# Mutating a minibinder against a BolA family protein

The surface covered by the binder comprised a helix, the neighboring beta strands and histidine-rich loops of a BolA family transcriptional regulator from Pseudomonadota. It offered positively charged arginines, nonpolar patches and exposed backbone groups.

Target sequence: MSDAHLDQIRTALAAGLSPISLEVEDESHRHAGHAHNRARPDGGITHLRVRVVSEAFRGKSRIDRHRLVNGLLAGEIAGGLHALAIDAKAPGE

Starting binder, 78 residues: DKKLEAIEFVIKEVEKEMGSKELIKKLRELAKEVKENGYDRQYAYDSVMNIVLTVAKEEGKEETADAILEEFDRRFYQ

A model of the two together, with the target as the first chain:
Amino acid sequence: MSDAHLDQIRTALAAGLSPISLEVEDESHRHAGHAHNRARPDGGITHLRVRVVSEAFRGKSRIDRHRLVNGLLAGEIAGGLHALAIDAKAPGE
Amino acid sequence: DKKLEAIEFVIKEVEKEMGSKELIKKLRELAKEVKENGYDRQYAYDSVMNIVLTVAKEEGKEETADAILEEFDRRFYQ
């Protein structure tokens, strides 16, 4: 189940950004043992980190880079993923 | 703490300008998580952006959200 979601996310980012480097990581476990042990009702990802390097980001503001990535992942984000860290850079940054 | 102050700013602006109870709830949950789990700056910033952009698109209020997010970015990174 969650592997299919990661594949969908990876595919959308690769197709939309033609990235030089792309890492997508489920970080839900990093915070599960603290004062809050919340799990999603569907057992899905609660915390996701994306690291992407693409020339498409060159010259874009932080907000515009975020809008670009957010638009590519709209379906996945609308499905309940809202703990998302995006590190979006142009090569050499 | 500048991270929490910036998130509180967004909550207040959303209350005044958008009135979205769903957005306010998600932002308050985020603020609590940031305080309790010590999220780094990138994670806190990006989570606010994702929540606001997603709900604003659903509600057709992208222009209002952009104005709020521009000020949020400035306050967050001073």

At the start, binder helix 3 lay against target H66 and the strand from A83 to I86, while helix 4 formed salt bridges with target R62 and R67. All structures were computer models, and effects on binding were predicted from them rather than measured. Each round mutated the incumbent, the best binder so far, and mutations were carried forward only when they produced a new incumbent.

## Round 1: N to T at position 50

Changing N to T at position 50, in helix 3, was computed to be favorable and gave a new incumbent. Asparagine had hydrogen-bonded to target H66, N70 and the L84 backbone. Threonine kept only the N70 bond but packed against target I77, suggesting that nonpolar contact from its methyl group outweighed the lost bonds.

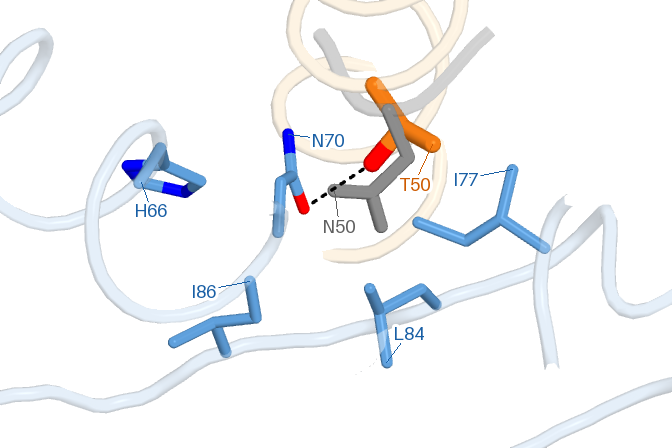
N to T at position 50, with the old side chain gray, the new one orange, and target H66, N70, I77 and L84 blue. Each close-up shows one of several predicted models, with close polar atoms joined by dashes; the text goes by what most predictions agree on, which may be fewer bonds.

## Round 2: N to E at position 37, Y to A at position 45

N to E at position 37 (helix 2) and Y to A at position 45 (helix 3) were together superior by the score, and both were kept. Glutamate gave up asparagine's contacts with target H34, and alanine only grazed target R62, where tyrosine had packed. However, binder D46 gained a salt bridge to that arginine, and binder S47 a hydrogen bond to the target H82 backbone. Neither mutation could be credited alone.

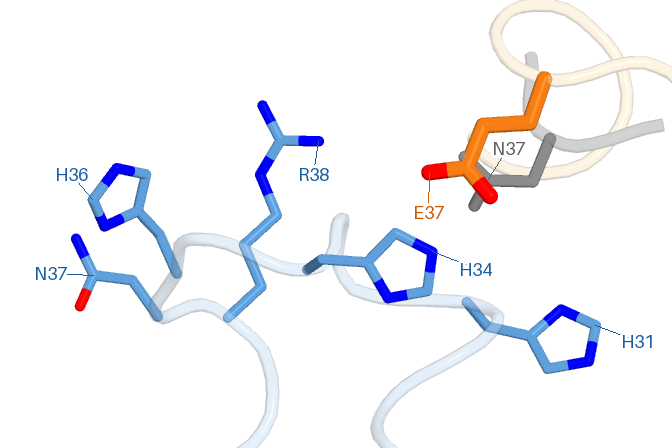
N to E at position 37, near target H31, H34 and H36.

## Round 3: D to S at position 46

D to S at position 46, in helix 3, was computed to be favorable and joined the incumbent. Serine lost the salt bridge to target R62, kept the hydrogen bond to the I86 backbone, and added a bond to H66 and packing on I86. A small hydroxyl group probably fitted between the target's helix and strand more easily than a carboxylate, which is costly to bury.

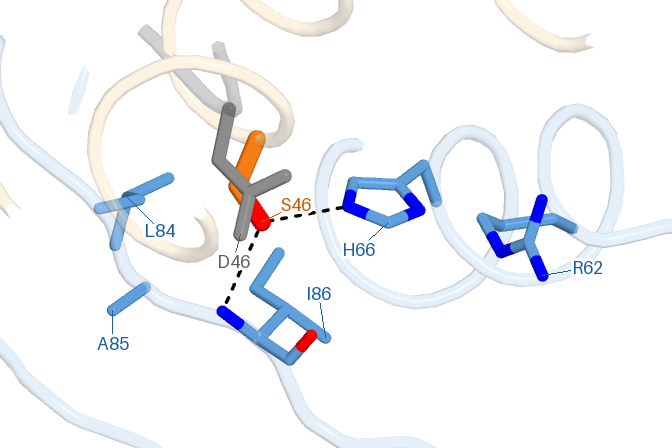
D to S at position 46, with target R62, H66, A85 and I86.

## Round 4: S to Y at position 47, L to D at position 53

Two helix 3 mutations, S to Y at position 47 and L to D at position 53, proved inferior by the score. Tyrosine reached target H36 and H82 but lost serine's hydrogen bond to the L84 backbone. Aspartate replaced leucine's packing on target H66 and R67 with a salt bridge to R67. Either exchange could have been the costly one.

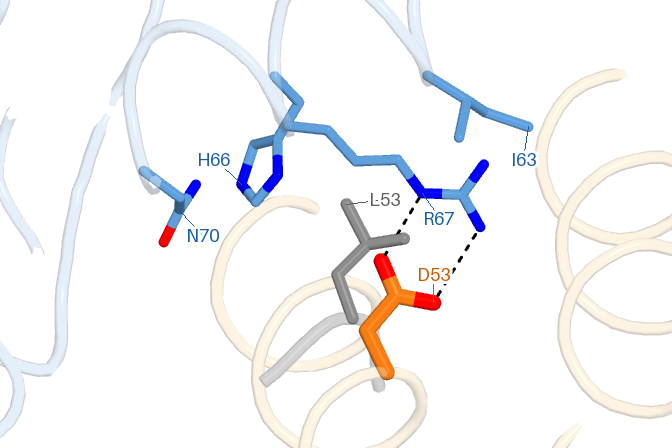
L to D at position 53, with target H66 and R67.

## Round 5: E to V at position 36, S to E at position 46

Combining E to V at position 36, in helix 2, with S to E at position 46 was computed to be strongly unfavorable. Valine added packing on target H36. Glutamate at 46 still bonded to target H66 but lost both the packing and the backbone bond at I86. Crowding by the longer side chain was plausible, although this pair did not isolate it.

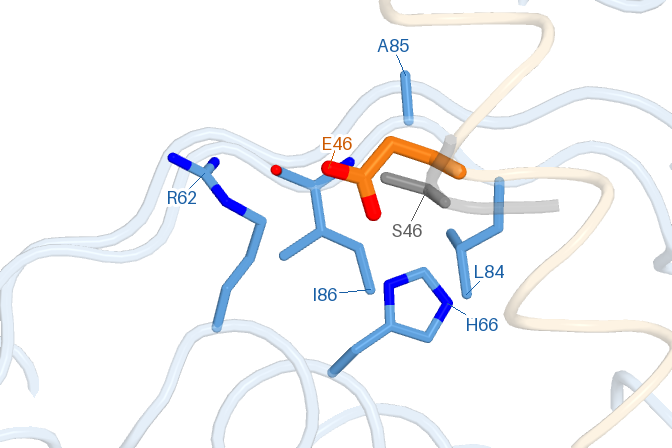
S to E at position 46, with target H66, A85 and I86.

## Round 6: E to A at position 33

E to A at position 33, in helix 2, left the score essentially unchanged, so the incumbent stayed. Glutamate had rested on target H36 and H82, whereas alanine reached only H36. The H82 contact apparently contributed little.

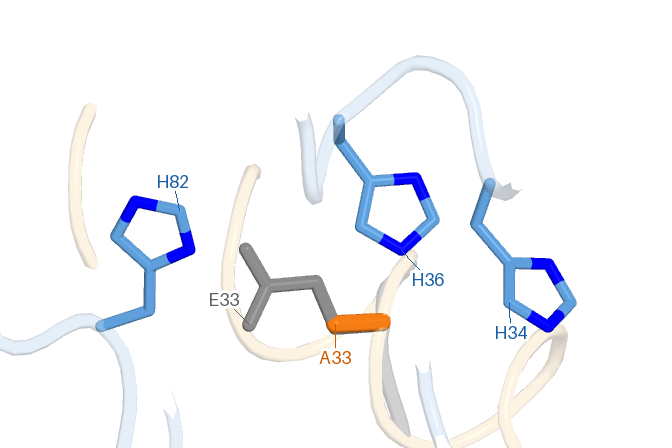
E to A at position 33, near target H36 and H82.

## Round 7: L to A at position 53, Y to F at position 77

The design with L to A at position 53 and Y to F at position 77, in helix 4, was inferior by the score. Phenylalanine preserved tyrosine's packing on target R62, but alanine lost target H66 and scarcely reached R67. Binder Q42 also lost packing on the target strand. The shortened side chain at 53 seemed the likelier cause, though the pair could not establish that.

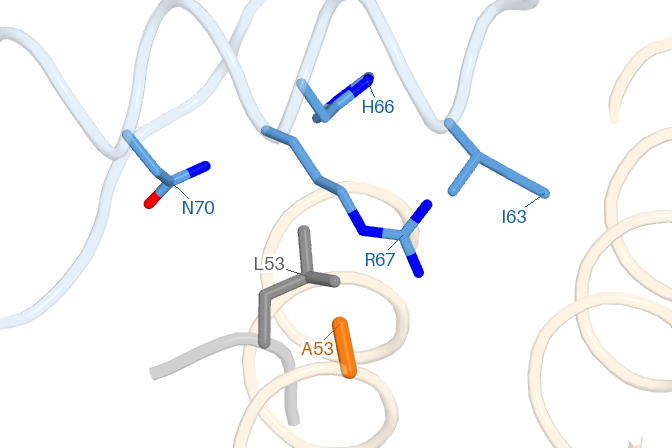
L to A at position 53, with target H66 and R67.

## Round 8: S to T at position 47

On its own, S to T at position 47 was computed to be unfavorable. Both residues hydrogen-bonded to the target L84 backbone, so the local contacts did not explain the result. Farther away, binder E37 lost its contacts with target H31, and binder Y39 its bond to target H47, perhaps reflecting a small shift in the pose.

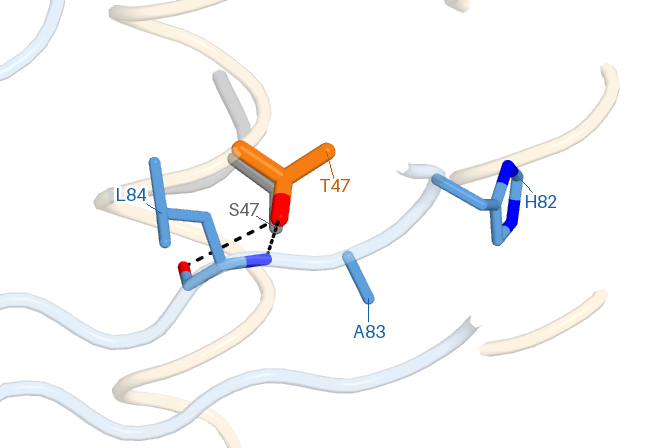
S to T at position 47, beside target H82, A83 and L84.

## Round 9: Y to M at position 43, S to T at position 47

Pairing Y to M at position 43 with S to T at position 47 was superior by the score, and both entered the incumbent. Methionine kept tyrosine's packing on target A83, L84 and A85 while dropping its contacts with E27, L48 and R49. Threonine, one turn along helix 3, now packed on target A83 and added a backbone-to-backbone hydrogen bond with L84.

Since threonine alone had been unfavorable, methionine made the difference in this setting, possibly because its slimmer, flexible chain let the helix settle against the strand. It was never tested without threonine.

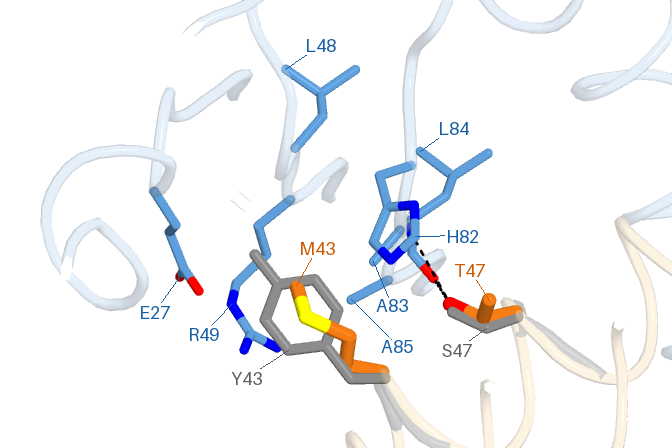
Y to M at position 43 and S to T at position 47, with target E27, R49, A83, L84 and A85.

## Round 10: S to M at position 46

S to M at position 46 was far inferior by the score. Methionine packed on target H66, A85 and I86, but without a hydroxyl it lost the hydrogen bond to the I86 backbone. The site appeared to suit a small polar group better than extra nonpolar bulk.

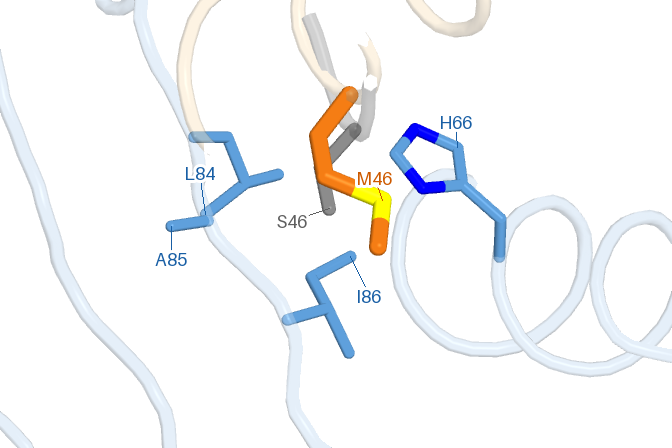
S to M at position 46, with target H66, A85 and I86.

## Round 11: Y to A at position 39, D to Q at position 73

Y to A at position 39, in the loop before helix 3, together with D to Q at position 73, in helix 4, was computed to be unfavorable. Alanine abandoned tyrosine's contacts with target H31, H47 and A83. Glutamine turned the salt bridge with target R62 into a hydrogen bond and added packing on I63. The effects of lost loop packing and lost charge could not be separated.

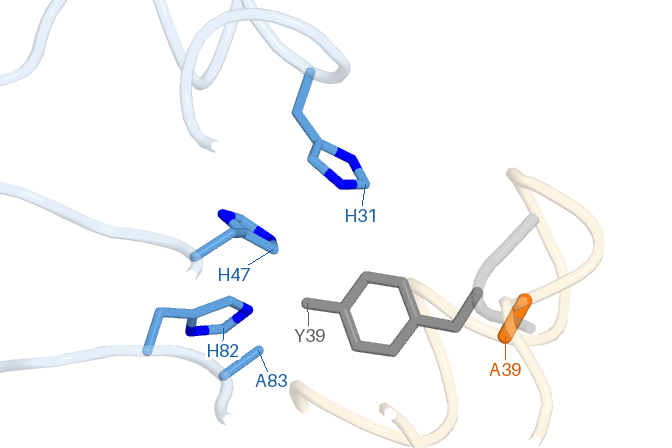
Y to A at position 39, with target H31, H47 and A83.

## Round 12: Y to L at position 39, D to L at position 73

With Y to L at position 39 and D to L at position 73, the score was about level, and the incumbent remained. Binder L39 only brushed target H31 and H47, while binder L73 packed on target R62 without a salt bridge. Neither the ring nor the charge was therefore indispensable, perhaps because leucine's nonpolar surface offered some compensation.

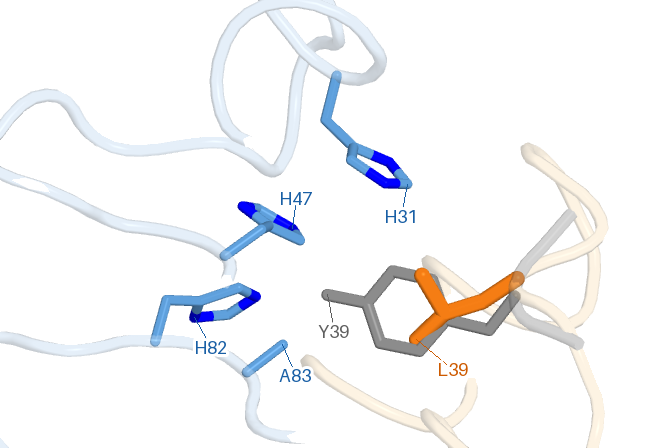
Y to L at position 39, with target H31, H47 and A83.

## Round 13: E to T at position 33

E to T at position 33 was computed to be neutral and was not kept. Threonine lost glutamate's packing and hydrogen bond at target H82 and hardly met H36. As with alanine, these loop contacts seemed dispensable.

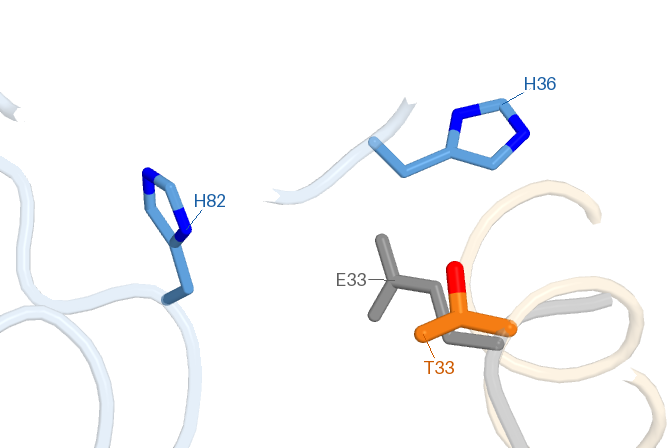
E to T at position 33, near target H36 and H82.

## Round 14: M to W at position 49

Mutating M to W at position 49, in helix 3, gave a design inferior by the score. Tryptophan packed on the same target residues as methionine, R62, I63 and H66, so the contacts offered no clear explanation. Its rigid ring may have followed this surface less well than a flexible chain.

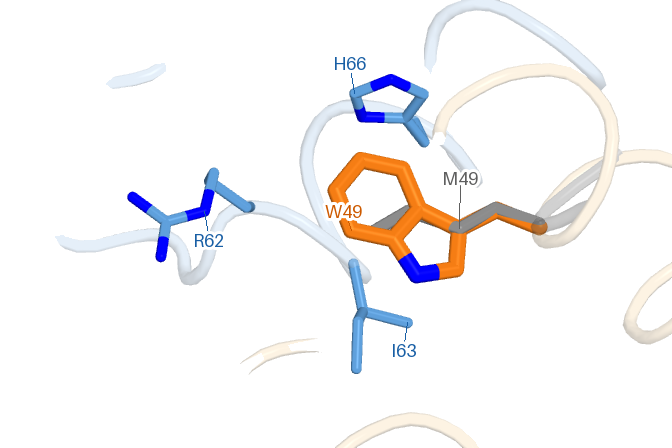
M to W at position 49, against target R62, I63 and H66.

## Round 15: L to A at position 53

Tested alone, L to A at position 53 was computed to be unfavorable. Leucine's packing on target H66 and R67 vanished, and binder T47, M49 and L69 each lost an interaction as well. This supported the suspicion from round 7: leucine's reach probably helped to seat the binder on the target helix.

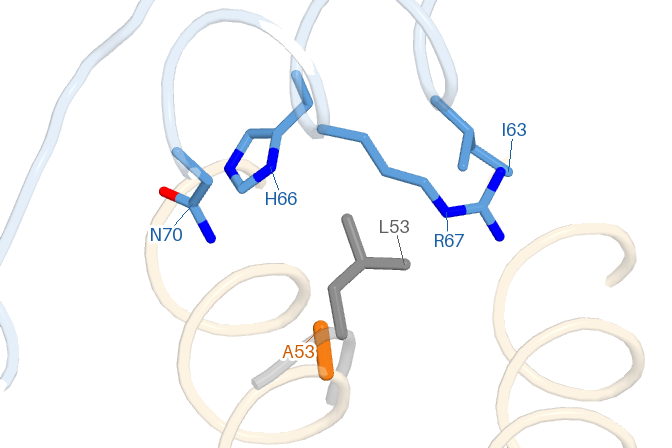
L to A at position 53, with target I63, H66, R67 and N70.

## Round 16: E to P at position 33, D to R at position 40

E to P at position 33, combined with D to R at loop position 40, was markedly inferior by the score. Proline lost the contacts with target H36 and H82 and, lacking a backbone NH, may have disturbed helix 2. Arginine removed the salt bridge to target R49 and put a like charge in its place. Either mutation, or both, could have been responsible.

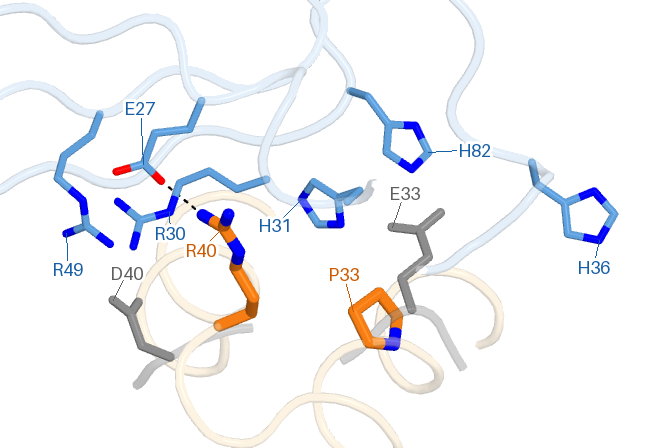
E to P at position 33 and D to R at position 40, with target H31, H36, R49 and H82.

## Round 17: E to S at position 36

E to S at position 36 made no appreciable difference to the score, and the incumbent stood. Both side chains merely skimmed target H34, consistent with a position at the rim of the interface.

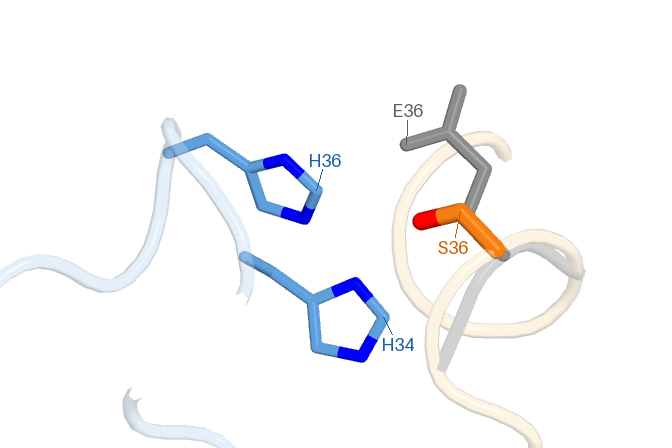
E to S at position 36, near target H34 and H36.

## Round 18: S to I at position 46

S to I at position 46 was computed to be highly unfavorable. Serine had bridged target H66 and the I86 backbone, but the isoleucine variant could not be placed reliably on the target, leaving its contacts unknown. A branched nonpolar chain was probably too bulky, in line with the glutamate and methionine variants.

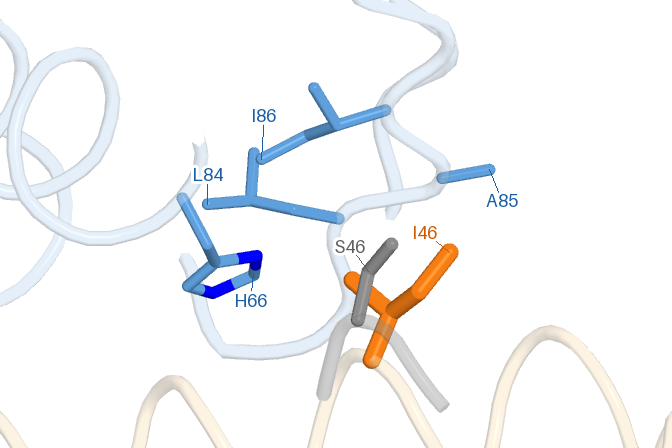
S to I at position 46, with target H66, A85 and I86.

## Round 19: D to N at position 40, Y to D at position 77

The combination of D to N at position 40 and Y to D at position 77 was far inferior by the score. Neutral asparagine lost the salt bridge to target R49, and aspartate made only glancing contact with target R62, where tyrosine had packed. An opposite charge thus did not guarantee a salt bridge, although each mutation's share of the loss remained unresolved.

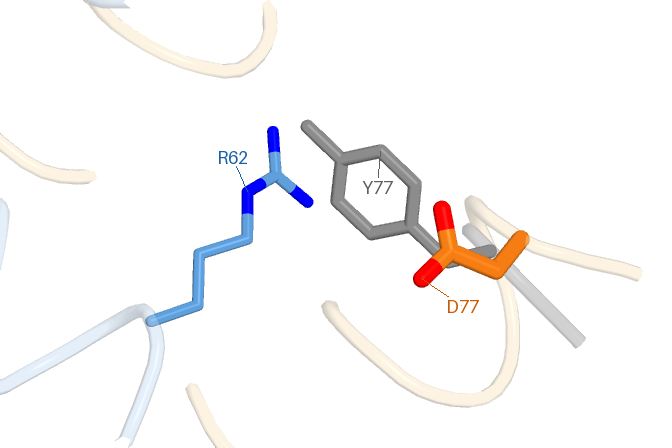
Y to D at position 77, beside target R62.

## The resulting design

The best design was the incumbent from round 9, which was far superior to the start by the score and had a confidently predicted interface. Its mutations were N to E at position 37, Y to M at 43, Y to A at 45, D to S at 46, S to T at 47 and N to T at 50.

Final sequence: DKKLEAIEFVIKEVEKEMGSKELIKKLRELAKEVKEEGYDRQMAASTVMTIVLTVAKEEGKEETADAILEEFDRRFYQ

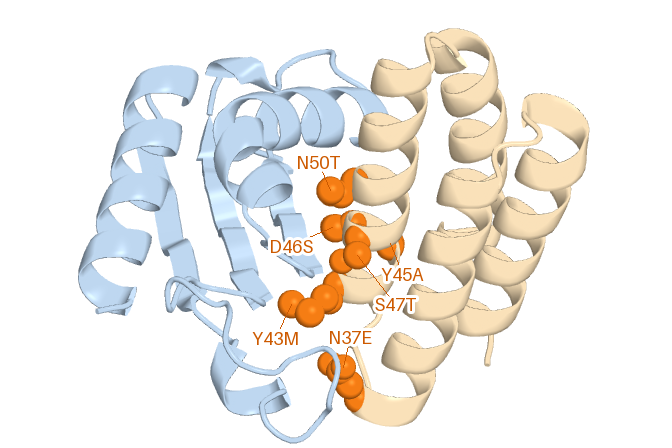
The final complex, with the target pale blue, the binder pale orange and the mutated side chains as orange spheres.

## What this target wanted from a binder

The predictions favored an interface centered on binder helix 3. Position 46 called for a small polar side chain, with serine linking target H66 to the I86 backbone. Around it, the models preferred M43 and T47 as a pair against the target strand, T50 against target N70 and I77, and medium-sized nonpolar M49 and L53 on the target helix.

On the flanks, binder D40, D66 and D73 paired with target R49, R67 and R62, respectively, and binder Y77 packed on R62. Keeping an acid at 40 and an aromatic ring at 77 looked prudent, though the evidence came only from paired mutations, and position 66 was never varied. Positions 33 and 36 tolerated small replacements, and 39 and 73 accepted leucines together.

The predictions argued most strongly against larger residues at 46, and also against tryptophan at 49, alanine at 53, threonine at 47 with tyrosine still at 43, and proline at 33 combined with arginine at 40.